# Editing a minibinder against photosystem II extrinsic protein V

The target was photosystem II extrinsic protein V from the cyanobacterium Limnospira maxima.

Target sequence: LTEELRTFPINAQGDTAVLSLKEIKKGQQVFNAACAQCHALGVTRTNPDVNLSPEALALATPPRDNIAALVDYIKNPTTYDGFVEISELHPSLKSSDIFPKMRNISEDDLYNVAGYILLQPKVRGEQWG

The starting design was a 69-residue minibinder: GLRIHFKDPEKFDEEKMERVREFVERLLEKYGVSEEDLEIIAKVPPKTDDIYMLVFVNGEPAKFVKLPP

Backbone model:
């Protein structure tokens, strides 16, 4: 797993960061614990019309194809068109009473899981999403 | 029985309650389950008459739903 593969956009301006192997591993652990029930292999079991492919993330409103945007989504989840806040209907930092797997998720965990999500299409190709 | 958690109960007038009931009837047929196996979180966001729901079947999230008028 090369440094190039572990390099991701951190914002919409084209800045990048490299996540370490340890950060990717932590992201995988967070994803499996809190996300994979609905998003295993990058699908959305509860709403198959949207998924975690690079194309779907880029076409979200706002685009969610960078680390900061994915972190913001988990803090403030919305519908795909961006119009409706859904923190009571999607796991988030604000809704751990409803989604207990979100309890104790740190800012570093969010950064790491965002990187893990962006890594998957690079290593799995079309099997992700 | 059926567990529906209305996050803003004052927004659920009789018309919206009927839409929810009709949806639940269709869900019971689709999944072949009893009402006690379903849990639903329901919300009417500001500035809309759409009902948004997350449906749990046997404790697992199963469907995110938008019910328009």
């Amino acid at each position: 797993l090369t440094e190039e593969l572990r390099t991701f956009p951190i914002n919409a301006q084209g800045d990048t960061a490299v996540l370490s192997l340890k950060e990717i591993k932590k992201g995988q652990q967070v994803f499996n614990a809190a996300c994979a029930q609905c998003h295993a292999l990058g699908v959305t079991r509860t709403n198959p019309d949207v998924n975690l492919s690079p194309e779907a993330l880029a076409l979200a409103t706002p685009p969610r194809d960078n680390i900061a945007a994915l972190v913001d989504y988990i803090k403030n989840p919305t519908t795909y068109d961006g119009f409706v806040e859904i923190s009571e209907l999607h796991p988030s930092l604000k809704s751990s009473d409803i989604f207990p797997k979100m309890r104790n998720i740190s800012e570093d965990d969010l950064y790491n899981v965002a990187g893990y999500i962006l890594l998957q299409p690079k290593v799995r190709g079309e099997q992700w999403g | 029985g059926l567990r529906i958690h209305f996050k803003d109960p004052e927004k659920f007038d009789e018309e919206k309650m009927e839409r929810v009931r009709e949806f639940v009837e269709r869900l019971l047929e689709k999944y072949g389950v009893s009402e006690e196996d379903l849990e639903i979180i329901a919300k009417v966001p500001p500035k809309t008459d759409d009902i948004y729901m997350l449906v749990f079947v046997n404790g697992e999230p199963a469907k995110f739903v938008k019910l328009p008028p």

The target site consisted mostly of loops, with hydrophobic Val84, Leu89 and Phe99 among polar Arg45, Thr46, Thr79 and Glu88. Helices contributed Gln37, Cys38, Asp97 and Ile98. All structures and binding effects described here were predicted computationally, not measured.

Initially, binder Phe64 formed a backbone-to-backbone hydrogen bond with target Thr46 and joined binder Ile41 and Leu54 against target Leu89. Leu54 also reached target Phe99. Binder Lys7 and Lys43 met target Glu88, binder Pro45 and Tyr52 covered target Val84, and binder Glu60 and Pro61 contacted target Gln37.

## His7, Met41 and Phe54

With histidine in place of Lys7, methionine in place of Ile41 and phenylalanine in place of Leu54, predicted binding trailed far behind that of the starting design. The original side chains had contacted target Glu88, Leu89 and Phe99. The mutant could not be placed reliably, leaving the cause unresolved.

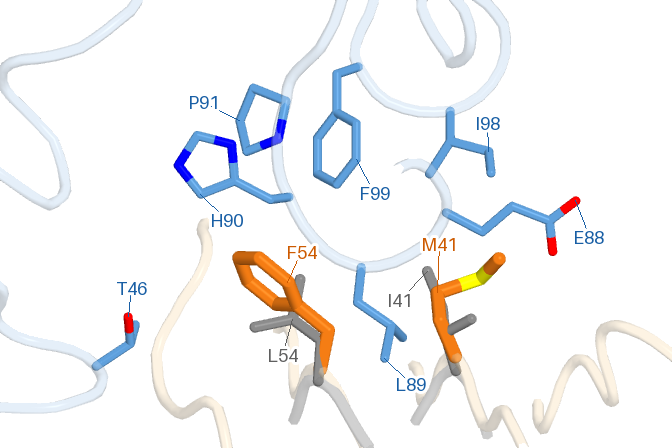
Binder edits to Phe54 and Met41 near target Leu89 and Phe99, with old side chains gray, new ones orange and target residues blue. Dashes in these pictures mark polar contacts in a single prediction; only those that persist from model to model count as bonds in the text.

## Ile53 and Phe54

With isoleucine in place of Met53 and phenylalanine in place of Leu54, the binder's modelled hold was much weaker. Both third-strand residues had met target Leu89, Met53 only marginally. Phe54 was common to both mutants so far, but neither isolated it or gave a dependable pose.

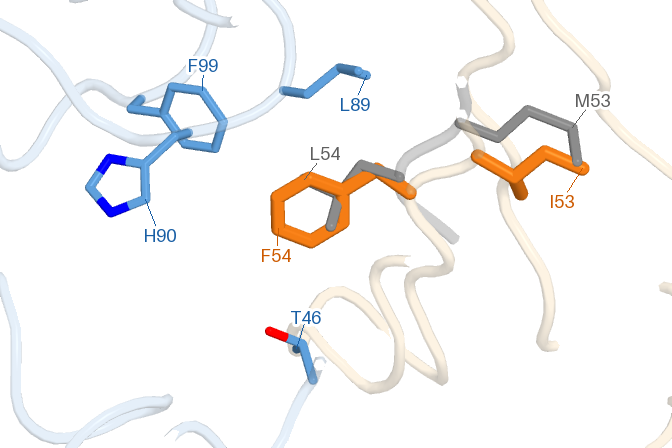
Binder edits to Ile53 and Phe54 near target Leu89, His90 and Phe99.

## Arg7, Arg22 and Gln63

Arginine in place of Lys7, arginine in place of Glu22 and glutamine in place of Lys63 gave a better predicted interface, and this mutant became the working design. In its loop, Lys7 had simply rested against target Glu88. Arg7 kept that contact, hydrogen-bonded to the Glu88 backbone and formed a salt bridge with target Asp97.

Arginine's broad, charged tip can engage several partners, which plausibly helped, although the edit was not isolated. Helical position 22 remained without steady target contact, and position 63 still only grazed target Thr46. Binder Phe56 gained packing against target Phe99, while binder Leu54 lost target Leu89.

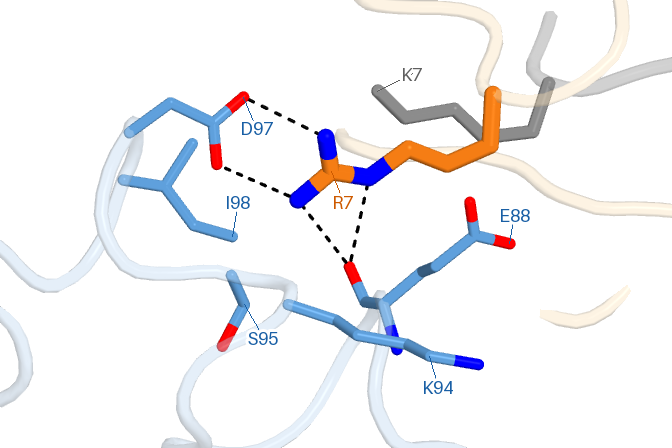
Arginine in place of binder Lys7, near target Glu88 and Asp97.

## Glu23 and Leu64

The mutant with glutamate in place of Phe23 and leucine in place of Phe64 was predicted to bind about as strongly as the working design and was not kept. Position 23, in the first helix, made no steady target contact either way. On the fourth strand, Leu64 preserved the backbone bond to target Thr46 and packing against Leu89, trading target Ile86 for His90. An aromatic ring therefore appeared dispensable there.

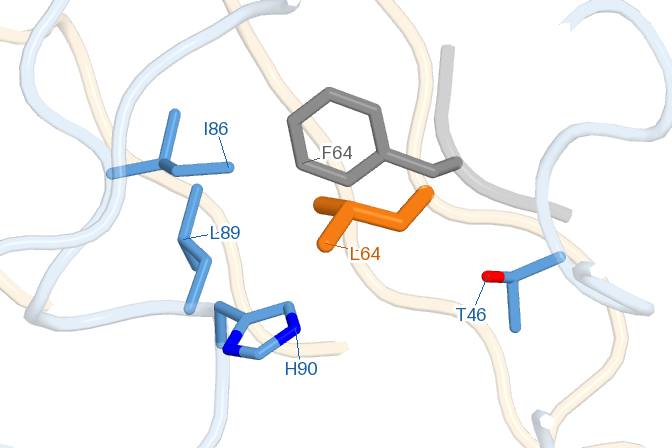
Leucine in place of binder Phe64, near target Thr46, Ile86, Leu89 and His90.

## Tyr45 and Gln61

With tyrosine in place of Pro45 and glutamine in place of Pro61, predicted binding fell far below that of the working design. Loop residue Pro45 had covered target Val84, and fourth-strand Pro61 had lain against target Gln37 and Cys38. Losing proline's compact shape or backbone restraint may have mattered, but no trustworthy pose emerged to show this.

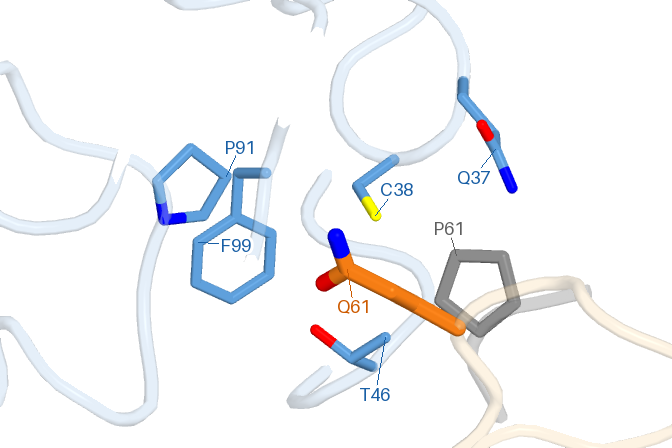
Glutamine in place of binder Pro61, near target Gln37 and Cys38.

## Leu7 and Glu63

Leucine in place of Arg7 and glutamate in place of Gln63 weakened the binder's computed hold. Leu7 packed against target Glu88 and Ile98, but its hydrocarbon side chain could supply neither arginine's hydrogen bond nor its salt bridge. Position 63 still only brushed target Thr46, so the lost polar contacts seemed the likelier cause.

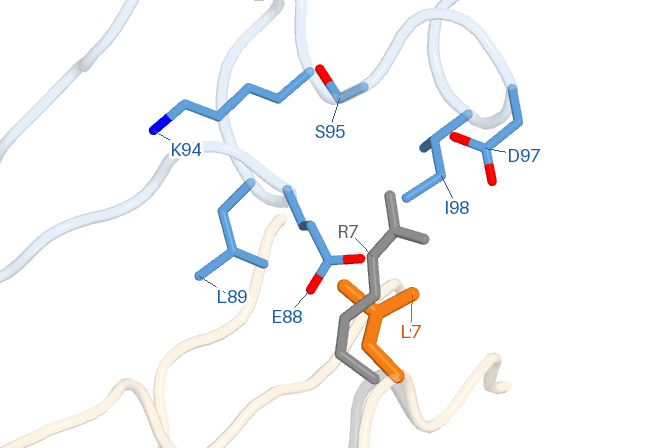
Leucine in place of binder Arg7, near target Glu88, Asp97 and Ile98.

## Tyr7 and Lys62

Tyrosine in place of Arg7 and lysine in place of Ala62 gave a far worse predicted interface. Tyr7 still lay against target Glu88 but bonded with neither its backbone nor Asp97. Position 62 stayed at the fringe of target Arg45 and Thr46, where a positive lysine near an arginine may have added a penalty.

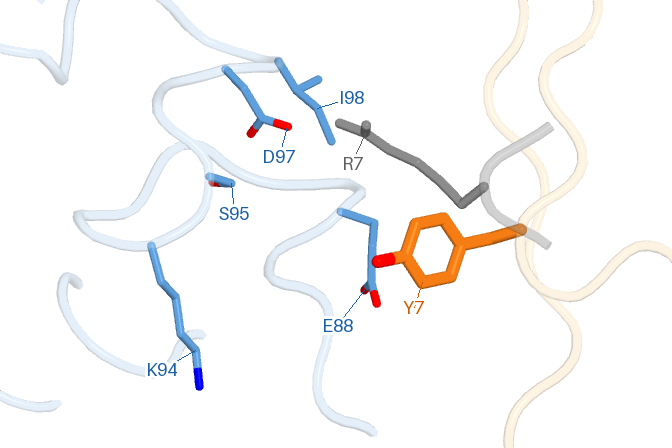
Tyrosine in place of binder Arg7, near target Glu88 and Asp97.

## Lys63 and Leu64

The mutant with lysine in place of Gln63 and leucine in place of Phe64 was expected to bind less strongly than the working design. Leu64 retained target Thr46 and Leu89 but lost Ile86. Binder Arg7 shifted its hydrogen bond from the backbone of target Glu88 to that of Lys94. Since Leu64 had been tolerated alongside Glu23, suspicion fell on Lys63, although its marginal contact with target Thr46 offered no explanation.

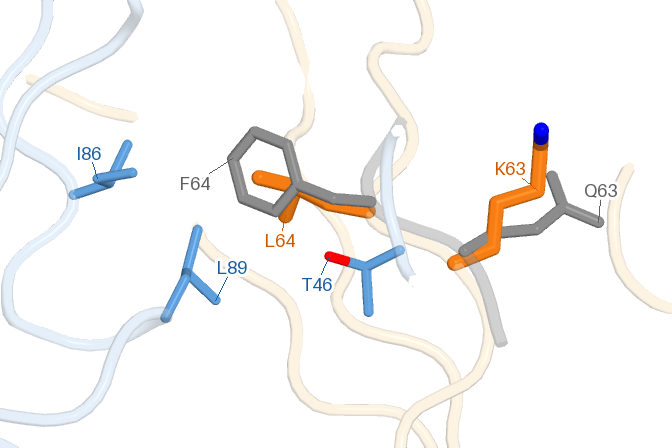
Binder edits to Lys63 and Leu64 near target Thr46, Ile86 and Leu89.

## Lys7, Asn43 and Gln64

With lysine in place of Arg7, asparagine in place of Lys43 and glutamine in place of Phe64, modelled binding lagged far behind that of the working design. The edits replaced the salt-bridge partners of target Asp97 and Glu88 and put a polar group where a ring had covered target Ile86 and Leu89. Any of these could have hurt, and the new contacts could not be assigned.

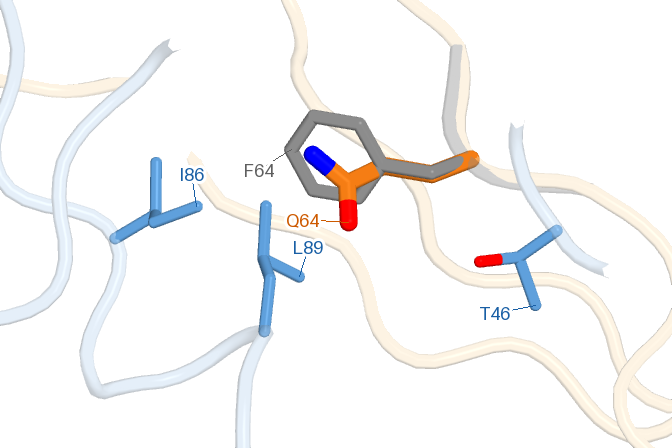
Glutamine in place of binder Phe64, near target Thr46, Ile86 and Leu89.

## Ile52 and Ser60

With isoleucine in place of Tyr52 and serine in place of Glu60, the predicted hold was much weaker. In the working design, third-strand Tyr52 had packed against target Val84, whereas Glu60 had only skimmed target Gln37 and Arg45. Losing the broad ring was thus a plausible cause, though the mutant's placement was too uncertain to confirm it.

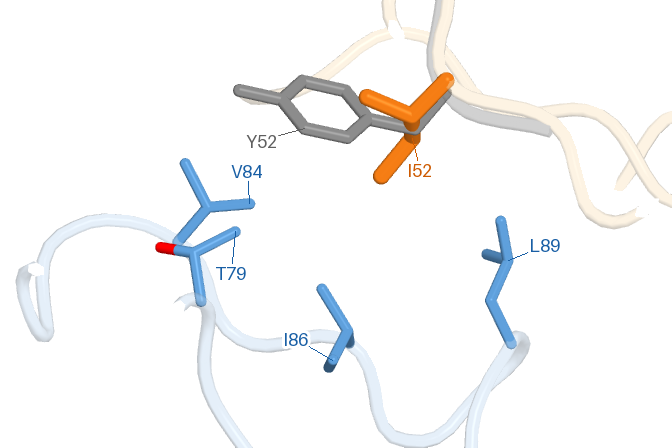
Isoleucine in place of binder Tyr52, near target Thr79 and Val84.

## Leu5 and Met64

Leucine in place of His5 and methionine in place of Phe64 improved the predicted interface, and both edits entered the working design. On the first strand, His5 had lacked steady target contact, while Leu5 lightly touched target Asp97 and Ile98. Met64 kept the backbone bond to target Thr46 and packing against Leu89 but gave up Ile86. Flexible methionine may have fitted more easily, or leucine may have extended the nonpolar face; their effects were not separated.

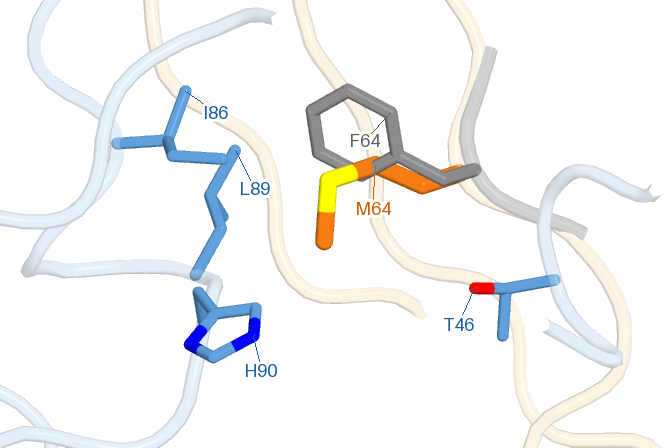
Methionine in place of binder Phe64, near target Thr46, Ile86 and Leu89.

## Ile20 and Val41

The mutant with isoleucine in place of Val20 and valine in place of Ile41 was predicted to bind slightly more strongly and became the working design. Helical position 20 had no steady target contact before or after. On the second strand, the smaller Val41 packed against target Leu89 and Ile98, as isoleucine had. The contacts did not explain the gain, since binder Phe56 lost target Phe99 and binder Glu60 lost a salt bridge with target Arg45.

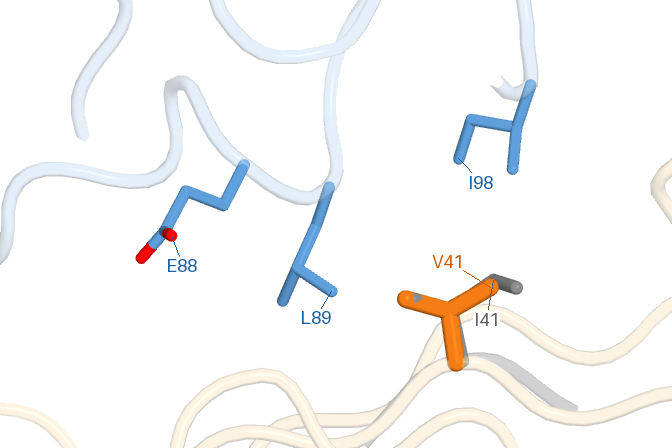
Valine in place of binder Ile41, near target Leu89 and Ile98.

## Phe54 and Leu64

With phenylalanine in place of Leu54 and leucine in place of Met64, computed binding resembled that of the working design, which was retained. Phe54 kept target Phe99 and added Thr46, while Leu64 reproduced methionine's contacts. A ring could thus fit at position 54, suggesting that the earlier losses with Phe54 depended on the accompanying edits or surrounding sequence.

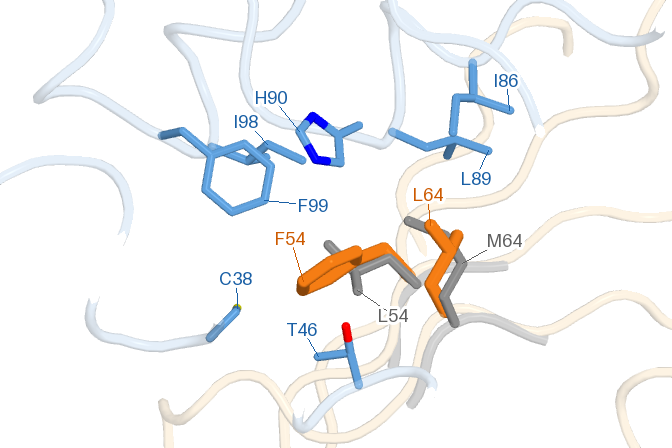
Binder edits to Phe54 and Leu64 near target Thr46, Leu89 and Phe99.

## Glu7, Asp61 and Thr62

Glutamate in place of Arg7, aspartate in place of Pro61 and threonine in place of Ala62 greatly weakened the modelled hold. No reliable pose was obtained. Glu7 may have been repelled by arginine's acidic partners, target Glu88 and Asp97, and Asp61 may have sacrificed proline's fit against target Gln37 and Cys38. Ala62 had made only glancing contacts.

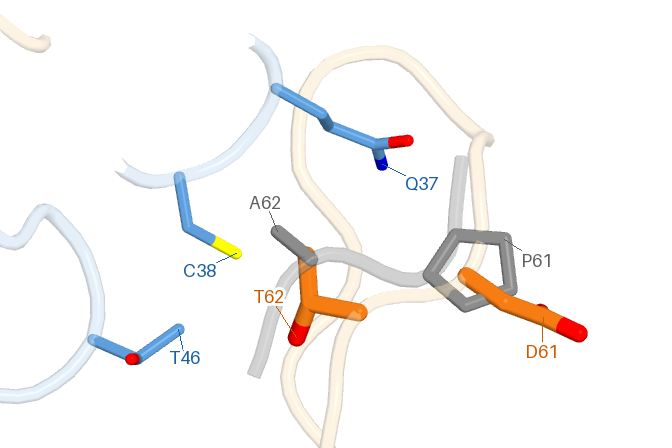
Binder edits to Asp61 and Thr62 near target Gln37, Cys38 and Thr46, with the old binder superimposed on the new pose.

## Met45, Val53 and Asp60

Methionine in place of Pro45, valine in place of Met53 and aspartate in place of Glu60 left the predicted interface about as good and were not adopted. Met45 still covered target Val84, suggesting that proline was not essential, and position 53 still grazed target Leu89. The shorter Asp60 lost the hydrogen bond to target Gln37, perhaps offset by a new one from the backbone of binder Gly59.

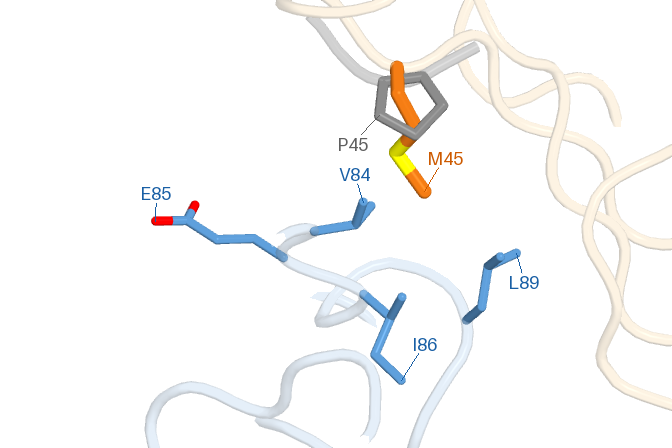
Methionine in place of binder Pro45, near target Val84.

## Leu41, Leu62 and Ser63

The mutant with leucine in place of Val41, leucine in place of Ala62 and serine in place of Gln63 was expected to bind far less strongly. Leu41 still met target Leu89 and Ile98, and positions 62 and 63 remained peripheral. Binder Tyr52 lost target Thr79, and binder Glu60 lost its bond to target Gln37. The larger leucines may have disturbed the fit, but the contacts did not clearly explain so large a decline.

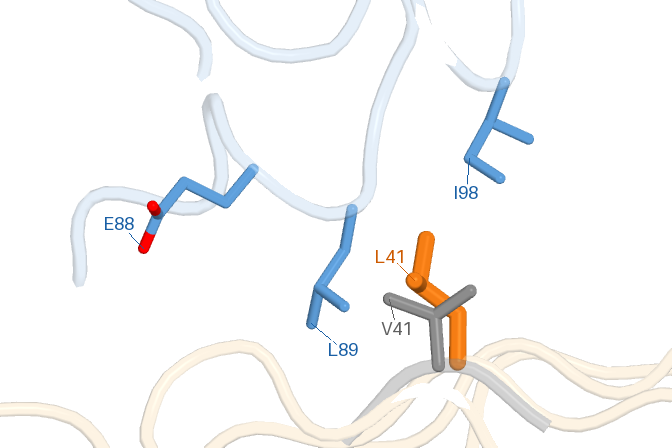
Leucine in place of binder Val41, near target Leu89 and Ile98.

## The final design and the target's preferences

The best design carried Leu5, Arg7, Ile20, Arg22, Val41, Gln63 and Met64, and its predicted binding far surpassed that of the starting design, with a confidently modelled interface.

Final sequence: GLRILFRDPEKFDEEKMERIRRFVERLLEKYGVSEEDLEIVAKVPPKTDDIYMLVFVNGEPAQMVKLPP

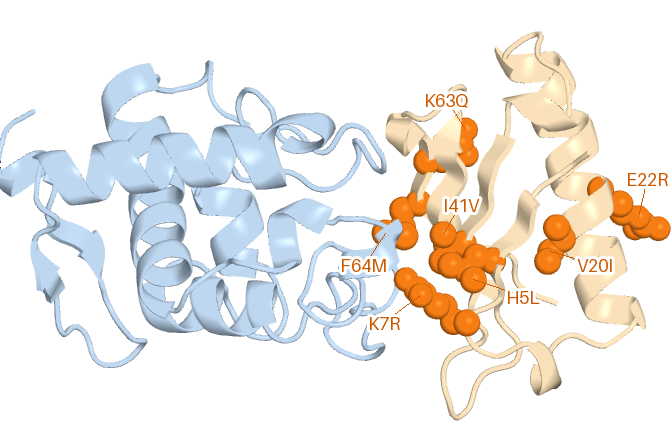
The final complex, with the target pale blue, the binder pale orange and side chains that differ from the start as orange spheres.

The predictions favored positive charge facing the target's acidic residues: arginine at binder position 7, linking target Asp97 and the Glu88 backbone, and Lys43 paired with the Glu88 side chain. They also favored a nonpolar face over target Leu89, Ile98 and Phe99. That face accepted valine or isoleucine at binder position 41 and leucine or, in one setting, phenylalanine at 54. Methionine, leucine and phenylalanine at 64 all preserved the backbone bond to target Thr46.

Around this center, the favored binder kept Tyr52 and a nonpolar residue at 45 over target Val84, and Pro61 against target Gln37 and Cys38, flanked by an acidic residue at 60, a small Ala62 and a neutral Gln63. The predictions argued against replacing binder Arg7, Tyr52 or Pro61, enlarging Ala62, or placing a polar side chain at 64, although each caution rested on mutants with several edits.